# Redesigning a minibinder against a sigma factor region 4 domain, substitution by substitution

The target is an RNA polymerase sigma factor 70 region 4 type 2 domain-containing protein from Bacteroidota.

Target sequence: MHENLNDTELLQLLKQGSEEAFSQIYTRYWETMYRATFKRLQDPIKSKDIVQDIFMQLWMRRGELQIQNLAAYLNMATRNQVLKIFDKEERFTAIDELLLHLESPSMVSDAGIIRQELLQTYHALIARLTPSQQAIFKLRFEEDLSTVEIAQRMDISRKTVQNQLSTSLALLRSMLVSLIIFSTSTDIPN

Starting design, the first baseline: MLIEELIEFYVLAYYALKRFGKGMSPEEIKEFAEEVLDSEEFEEFKEEWERIMKEERKAKGENFKEINLKKLKFYISLEKFVKKRREEFLKEQ

The predicted pose of the binder on its target:
């Protein structure tokens, strides 16, 4: 579809859940945001991750955000995420710290906490396994071997590999469910 | 799939399930989330995520724009699936 919609029209469609409007916003602003982020961080991986997180938040919060100027919103979100990275890495100058105190609150995400809890659960799980069970997990999740490749390398059945992985991954899924319950129970209706 | 990539998939699932679990009791959230996570379709999403992650590693830092859009569209699809499962779950309560 060839629609040259302005930002206001795209934001209205985005609020209605339009994936196409989201894709048009992404295409319009991605390079500007990536270049702005990369100019400050000089790290292509962190830069793509920041831009990704900003767009993910735009989609997830599409019904609650009140955006008057999309370009300004995205620019502010980009700058706030970059300043957050500098604070965490202790790379702030006195001028950077002053700019942080003058800015409005940035977007909030608990993704880092959830990621850390799941990763900690994985490591705790692995630490309790036998050495041969640990080898299966390391081949699968640290070396990216398929279950067929693991079975061949360890001279065991594919079913044995699948059963070992499935039982342990159930623990990760149980932690995920617990995190969802906790997060939903603490989100008291505003 | 590397562990960090699997963890990211679970973070995406967390957000989709949190969004559509709003208003449910803790017991309903547990049952709803388990139905989604144990479904055959959820396993298919995990396999698609693995394909996207392999594509990203093959790109070796190129095509960030296209790959990141695929990841965002992946989440949108996952969100739609979880929404459909919520509607079915509520009809059977």
């Amino acid at each position: 579809m060839h629609e040259n919609l302005n930002d206001t029209e795209l934001l209205q469609l985005l609020k209605q859940g339009s994936e196409e409007a989201f894709s048009q916003i992404y295409t319009r602003y991605w390079e500007t945001m990536y270049r702005a982020t990369f100019k400050r961080l000089q790290d292509p991986i962190k830069s793509k991750d920041i831009v990704q997180d900003i767009f993910m938040q735009l989609w997830m919060r599409r019904g609650e955000l009140q955006i008057q100027n999309l370009a300004a919103y995205l620019n502010m979100a980009t700058r706030n995420q970059v300043l957050k990275i500098f604070d965490k890495e202790e790379r702030f100058t006195a001028i950077d710290e002053l700019l942080l105190h003058l800015e409005s609150p940035s977007m909030v995400s608990d993704a880092g906490i959830i990621r850390q809890e799941l990763l900690q659960t994985y490591h705790a799980l692995i630490a309790r396994l036998t050495p041969s069970q640990q080898a299966i997990f390391k081949l699968r999740f640290e070396e990216d071997l398929s279950t067929v490749e693991i079975a061949q390398r360890m001279d065991i059945s594919r079913k044995t590999v699948q059963n070992q992985l499935s039982t342990s991954l159930a623990l990760l899924r149980s932690m995920l469910v617990s995190l969802i319950i906790f997060s939903t129970s603490t989100d008291i209706p505003n | 799939m590397l562990i960090e990539e699997l963890i990211e998939f679970y973070v995406l699932a967390y957000y989709a399930l949190k969004r559509f679990g709003k208003g449910m009791s803790p017991e309903e959230i547990k049952e709803f989330a388990e139905e989604v996570l144990d479904s055959e379709e959820f396993e298919e999403f995990k396999e698609e995520w693995e394909r996207i992650m392999k594509e990203e590693r093959k790109a070796k830092g190129e095509n960030f724009k296209e790959i990141n859009l695929k990841k965002l569209k992946f989440y949108i699809s996952l969100e739609k699936f979880v929404k459909k499962r919520r509607e079915e779950f509520l009809k059977e309560q």

All structures here are computed models, and each effect is inferred by comparing how a structure prediction model scores the interfaces; nothing has been measured.

## E50K

The substitution E50K, in helix 3 of the binder, makes the modelled interface deteriorate. In the starting design, Glu50 forms a salt bridge with the target's Arg140, although it also sits near the like-charged Asp144. Lys50 loses the salt bridge and leaves two positive charges close together. The binder's Leu2 also loses its contact with Asp144. The likely reason is charge: a lysine repels the arginine that the glutamate attracts. The starting design remains the baseline.

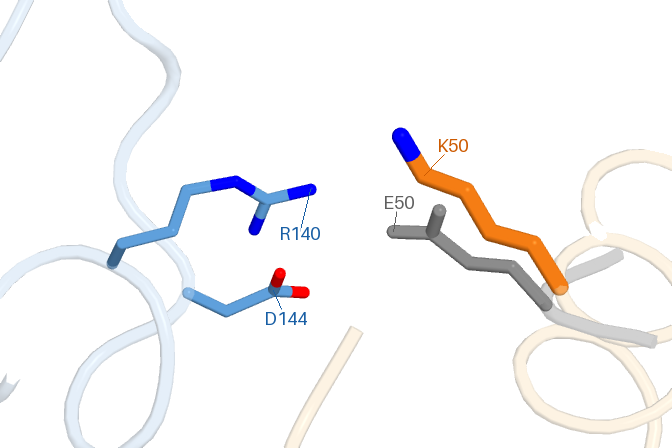
Close-up of E50K with the target's Arg140 and Asp144; the old side chain is gray, the new one orange and the target's residues blue. These views use one predicted model apiece and draw its polar contacts as dashes; the text follows the consensus of the predictions, so the two can differ.

## L72A

Replacing Leu72 in helix 4 with alanine, L72A, has no clear predicted effect. Leu72 reaches into a mostly hydrophobic patch of the target, touching Phe22, Tyr26, Gln52, Phe55 and Met56. Ala72 keeps only the contact with Phe22. So large a loss of contact would normally be expected to cost something, and the contacts do not explain why the prediction hardly moves. The leucine stays in the baseline.

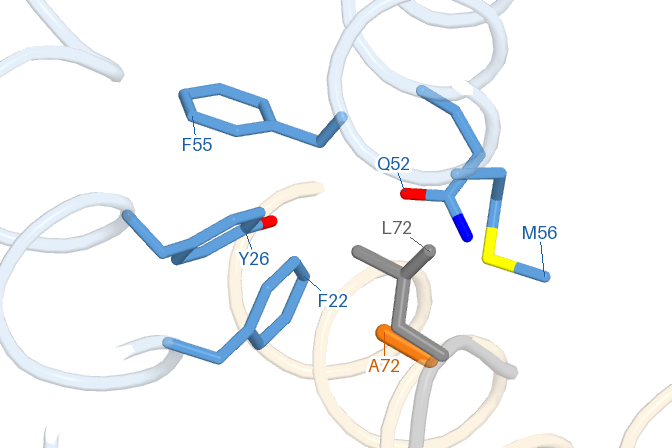
Close-up of L72A with the target's Phe22, Tyr26, Gln52, Phe55 and Met56.

## E8D

In helix 1, E8D performs about as well in silico as the baseline. Glu8 lies against the target's Arg115 and forms a salt bridge with it. Asp8 has a shorter side chain and gives up the broader contact, but it keeps the salt bridge. The preserved negative charge probably accounts for the small difference. Glu8 is retained.

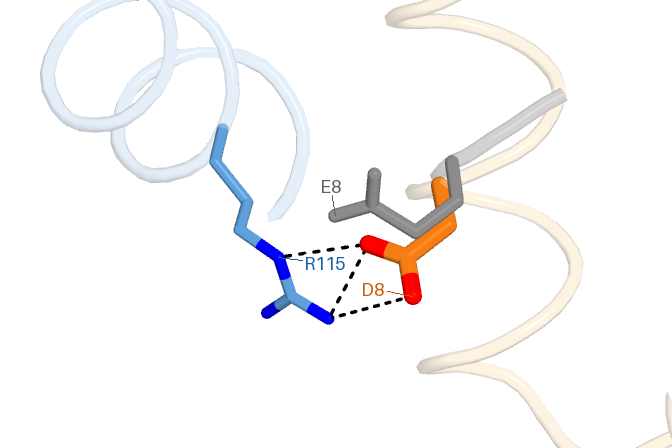
Close-up of E8D with the target's Arg115.

## E56K

The predicted effect of E56K, in helix 3, is neutral. Glu56 forms a salt bridge with the target's Lys48, whereas Lys56 has no steady contact with the target at all. Nearby, the binder's own Lys71 is no longer held close to Lys48, which removes one unfavorable pairing of like charges. That relief may offset the lost salt bridge. The baseline does not change.

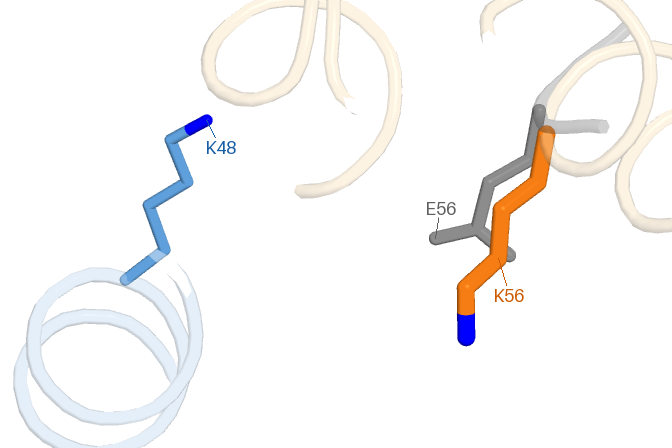
Close-up of E56K with the target's Lys48.

## E8F

E8F puts an aromatic ring where helix 1 had a charge, and the modelled interface neither improves nor deteriorates appreciably. The contact and salt bridge between Glu8 and the target's Arg115 both disappear, and Phe8 finds only a light touch on Leu99. Farther away, Glu56 loses its salt bridge with Lys48, and Lys71 moves out of that lysine's neighborhood. Since neither E8D nor E8F shifts the prediction much, the Arg115 salt bridge seems to contribute little to it. Glu8 stays.

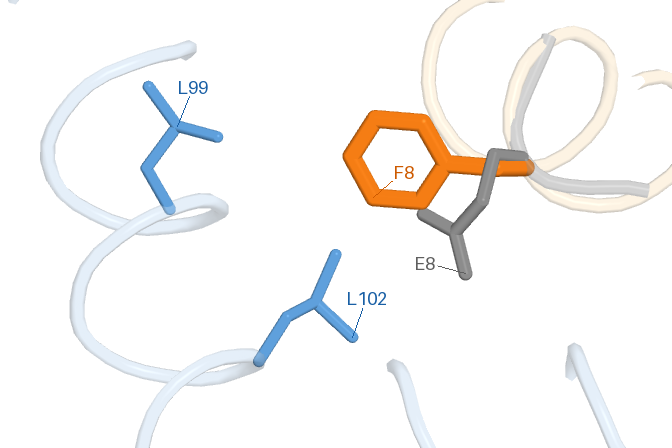
Close-up of E8F with the target's Leu99 and Leu102, the old binder laid onto the new pose.

## Y10R

With Y10R, also in helix 1, the variant is predicted to bind worse. Tyr10 rests against the target's Leu172 and Leu176. Arg10 makes only slight contact with Leu118, Arg173 and Leu176. There are gains elsewhere, including a salt bridge between the binder's Glu34 and Arg173, but Tyr14 loses its hydrogen bond to Asp110 and Leu2 its contact with Asp144. A charged side chain is probably a poor replacement for an aromatic one beside leucines and another arginine. Tyr10 remains in the baseline.

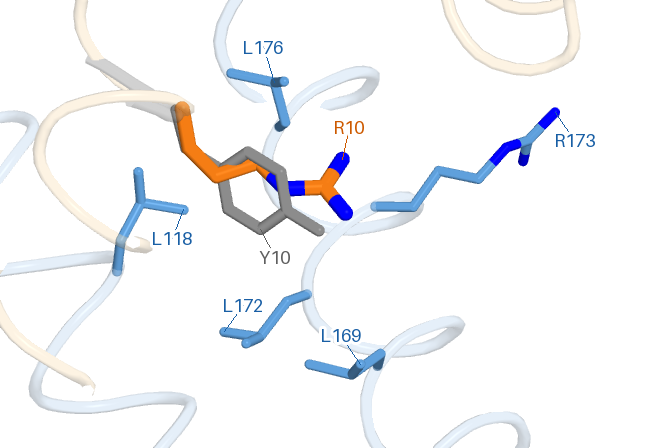
Close-up of Y10R with the target's Leu118, Leu169, Leu172, Arg173 and Leu176.

## L37K

L37K, in helix 2, underperforms the baseline in silico by a wide margin. Leu37 contacts the target's Leu176 and the side chain of Arg173; Lys37 leaves both and lies against Val177 instead. The surroundings rearrange too. Tyr14 loses Leu176 and Leu179, while Tyr10 exchanges Leu172 for Ile180. New contacts from Ala33 to Ile181 and from Arg57 to Asp144 do not rescue the prediction. A positive charge is likely unwelcome in a spot that offers leucine and arginine. Leu37 is kept.

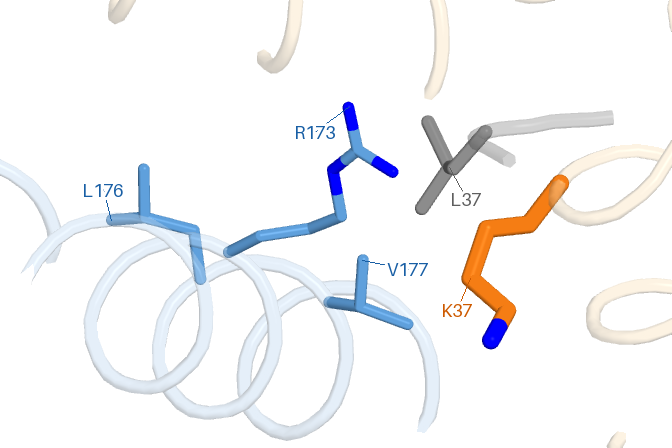
Close-up of L37K with the target's Arg173, Leu176 and Val177.

## G21S

At the end of helix 1, G21S leaves the predicted binding essentially unchanged. Gly21 has no steady contact with the target, and Ser21 adds only a faint one with Ile180 and Thr184. So small a side chain probably brings too little new contact to matter. The baseline keeps its glycine.

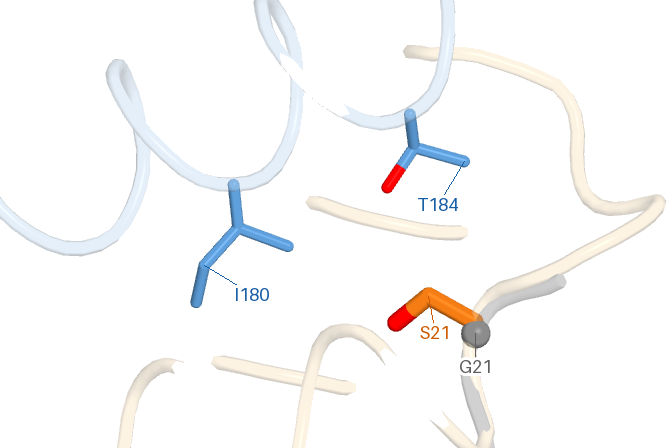
Close-up of G21S with the target's Ile180 and Thr184.

## E34L

For E34L, in helix 2, the predicted effect is close to nil. Glu34 grazes the target's Val177, and Leu34 makes a fuller hydrophobic contact with it. Against that, Lys18 loses its salt bridge with Asp110, the backbone of Leu69 loses its hydrogen bond to Tyr26, and Leu72 no longer touches Phe55. The local gain may simply be offset by these losses. Glu34 stays in place.

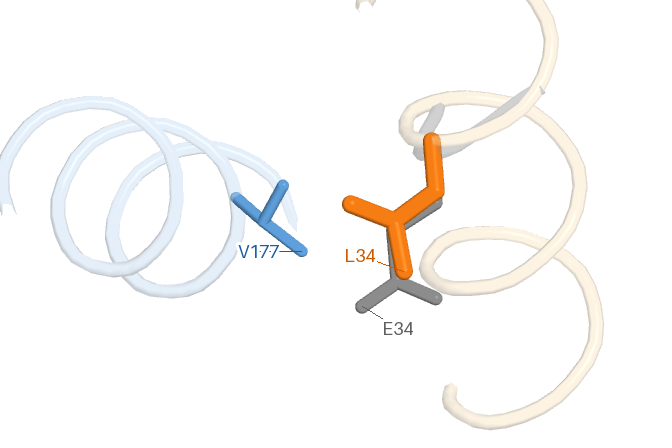
Close-up of E34L with the target's Val177.

## Y15H

Y15H, in helix 1, outperforms the baseline in silico. Tyr15 contacts the target's Met60 and Ala111 and forms hydrogen bonds with Ser109, Asp110 and the backbone of Ala111. His15 keeps the contacts with Met60 and Ala111, but none of those hydrogen bonds. The listed contacts therefore do not explain the improvement; if anything, they point the other way. The substitution is carried forward, and the starting design with His15 becomes the new baseline.

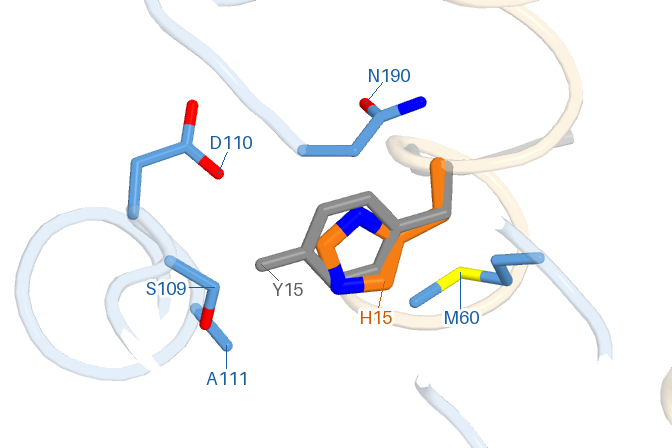
Close-up of Y15H with the target's Met60, Ser109, Asp110, Ala111 and Asn190.

## I7W

On the new baseline, I7W, in helix 1, causes a large deterioration of the modelled interface. Ile7 nestles against the target's Arg115, Leu118 and Leu119. Trp7 still touches Leu118 but otherwise turns to Leu99, Thr121 and Leu172. Its neighbors suffer: Glu8 loses the salt bridge with Arg115, Val11 its contact with Ala111, and Leu2 its contact with Glu142. Lys18 and Lys65 gain salt bridges with Asp187 and Glu31, yet the prediction remains far worse. Tryptophan is probably too bulky here to fit without disturbing the residues around it. Ile7 remains.

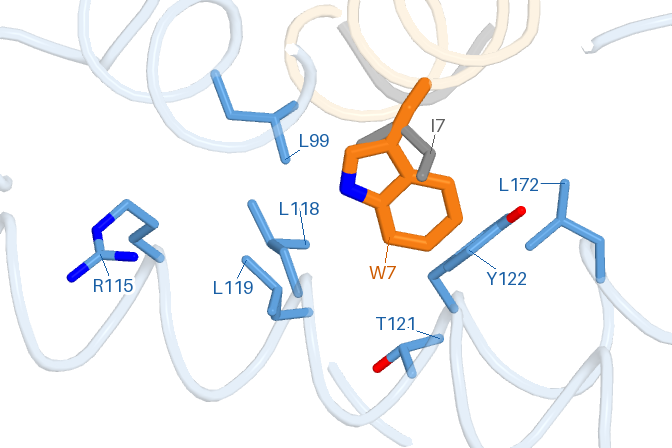
Close-up of I7W with the target's Leu99, Arg115, Leu118, Leu119, Thr121, Tyr122 and Leu172.

## L72A on the Y15H baseline

Made again with His15 present, L72A is predicted to bind worse than the baseline. As before, Ala72 keeps Phe22 and gives up Tyr26, Gln52, Phe55 and Met56. This time other parts of helix 4 also lose ground: Phe64 leaves Ile45, Asn68 loses its hydrogen bond to the backbone of Lys48, and Lys80 loses its salt bridge with Glu19. Lys18, Leu37 and Lys73 each gain a contact. Alanine is likely too small to fill the space, but the earlier neutral result leaves the size of that penalty uncertain. Leu72 is retained.

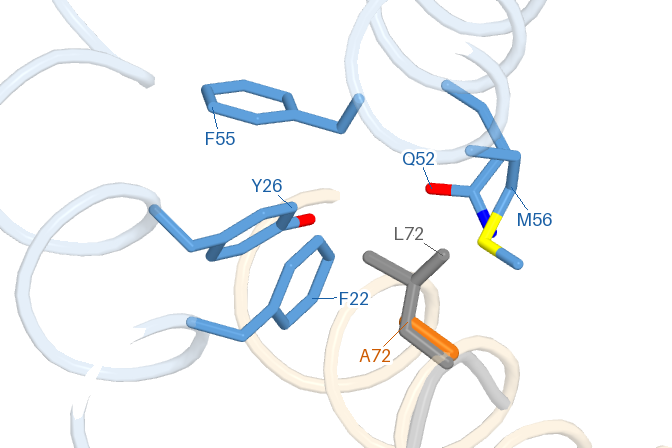
Close-up of L72A on the Y15H baseline with the target's Phe22, Tyr26, Gln52, Phe55 and Met56.

## G61P

G61P, near the start of helix 4, has a positive predicted effect. Gly61 makes no steady contact with the target, and Pro61 merely brushes Tyr34 and Pro44. The clearer change is nearby, where the binder's Lys65 now contacts Glu31 and forms a salt bridge with it. Glu56, less favorably, comes close to the like-charged Asp49. Proline is more rigid than glycine, so it may help by steadying the chain here, though the contacts cannot confirm that. Pro61 is carried forward, and the baseline now holds both Y15H and G61P.

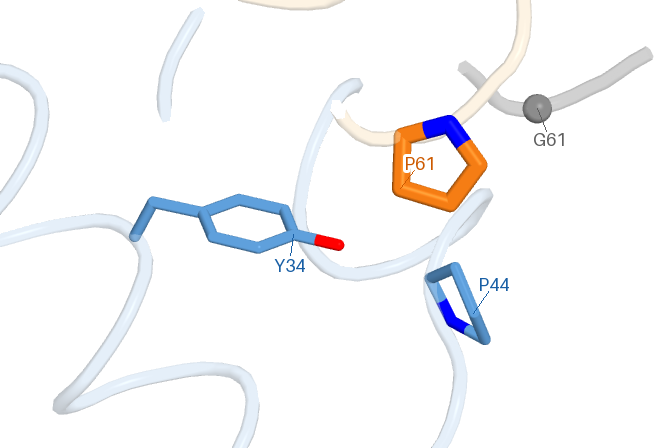
Close-up of G61P with the target's Tyr34 and Pro44, the old binder laid onto the new pose.

## R19T

Toward the end of helix 1, R19T is nearly indistinguishable from the baseline in its predicted effect. The side chain of Arg19 forms a hydrogen bond to the backbone of the target's Met60, but its positive charge also lies near Arg62. Thr19 gives up both interactions and touches Asn190 only lightly. The lost hydrogen bond and the relieved repulsion may roughly cancel. Arg19 stays.

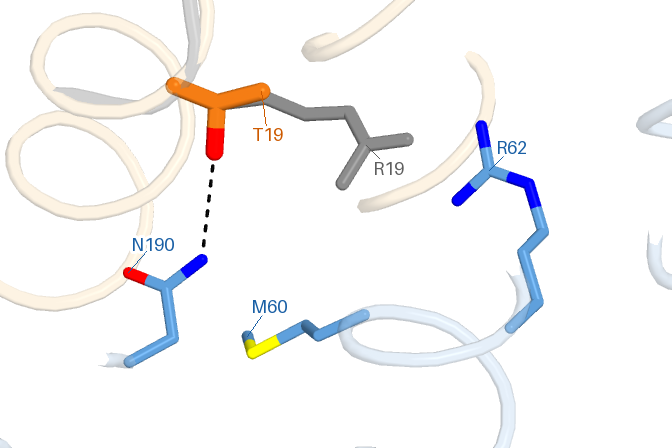
Close-up of R19T with the target's Met60, Arg62 and Asn190.

## K54R

K54R, in helix 3, brings no meaningful predicted change. Lys54 has a weak contact with the target's Asp144, which Arg54 turns into a salt bridge. The added salt bridge looks favorable on paper, and the contacts do not show why it fails to register. Lys54 remains in the baseline.

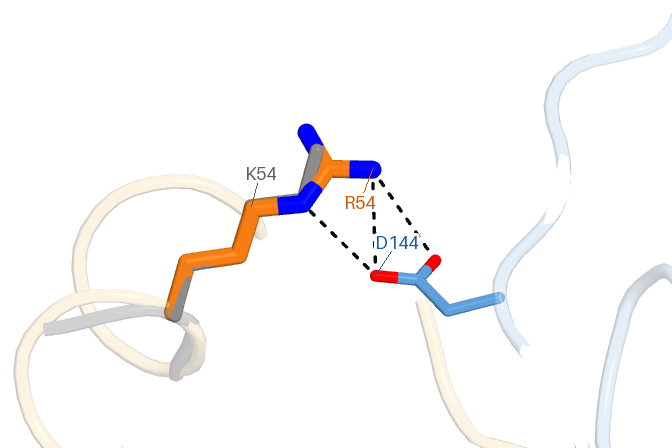
Close-up of K54R with the target's Asp144.

## R19P

R19P leaves the modelled interface about as good as the baseline's. Pro19 has no steady contact with the target, so the hydrogen bond to Met60 and the closeness to Arg62 both vanish, as they do with threonine. Ala33 gains a contact with Val177. The same balance of a lost attraction and a lost repulsion could explain the result. The baseline keeps Arg19.

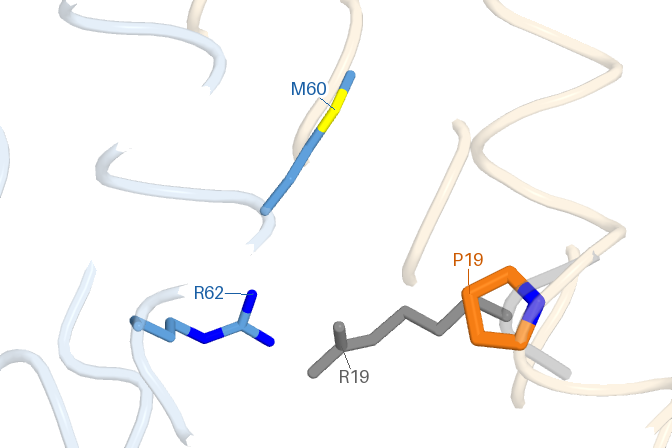
Close-up of R19P with the target's Met60 and Arg62.

## I3W

At the start of helix 1, I3W neither outperforms nor clearly underperforms the baseline in silico. Ile3 contacts the target's Tyr122 and Phe141, and its backbone hydrogen-bonds with that of Phe141. Trp3 keeps all of this and adds Leu125, Phe137, Leu169 and Leu172. Meanwhile Ile7 loses Arg115, Val11 loses Ala111 and Leu2 loses Glu142. The larger ring's extra contact is perhaps paid for by these neighbors. Ile3 stays.

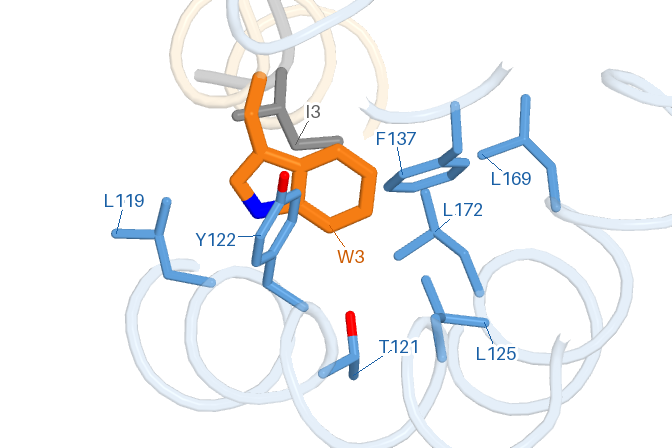
Close-up of I3W with the target's Leu119, Thr121, Tyr122, Leu125, Phe137, Leu169 and Leu172.

## The resulting design

The best design is the starting sequence with Y15H and G61P. Its modelled interface is far better than that of the start, and the model is confident in the pose.

Final design: MLIEELIEFYVLAYHALKRFGKGMSPEEIKEFAEEVLDSEEFEEFKEEWERIMKEERKAKPENFKEINLKKLKFYISLEKFVKKRREEFLKEQ

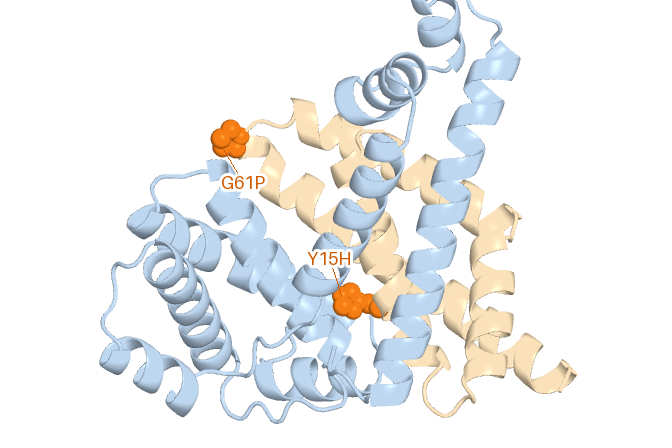
The whole final complex, with the target in pale blue, the binder in pale orange, and the side chains at positions 15 and 61, which differ from the start, as orange spheres.

## What this target wants from a binder

The predictions favor hydrophobic side chains of the right size against the target's leucine-rich surface. Position 37 calls for leucine over lysine, and position 10 for tyrosine over arginine. Position 7 suits a compact isoleucine, with tryptophan predicted to be much worse, whereas position 3 accepts either. Leucine is the safer choice at position 72, though alanine there is costly in only one of its two contexts.

Charge needs matching to the target. A negative side chain at position 50 suits Arg140, and a lysine there is best avoided. Not every salt bridge matters equally, however: the predictions tolerate losing those made by Glu8 and Glu56, and gaining one at position 54 adds little. Positions 19, 21 and 34 also look forgiving of the substitutions tried.

Histidine at position 15 and proline at position 61 are the changes worth keeping, even though their direct contacts do not account for the gains. Other residues, such as Tyr14, Phe64, Tyr75 and Ile76, make extensive contacts in the model, but no substitution tests them, so their importance remains an expectation.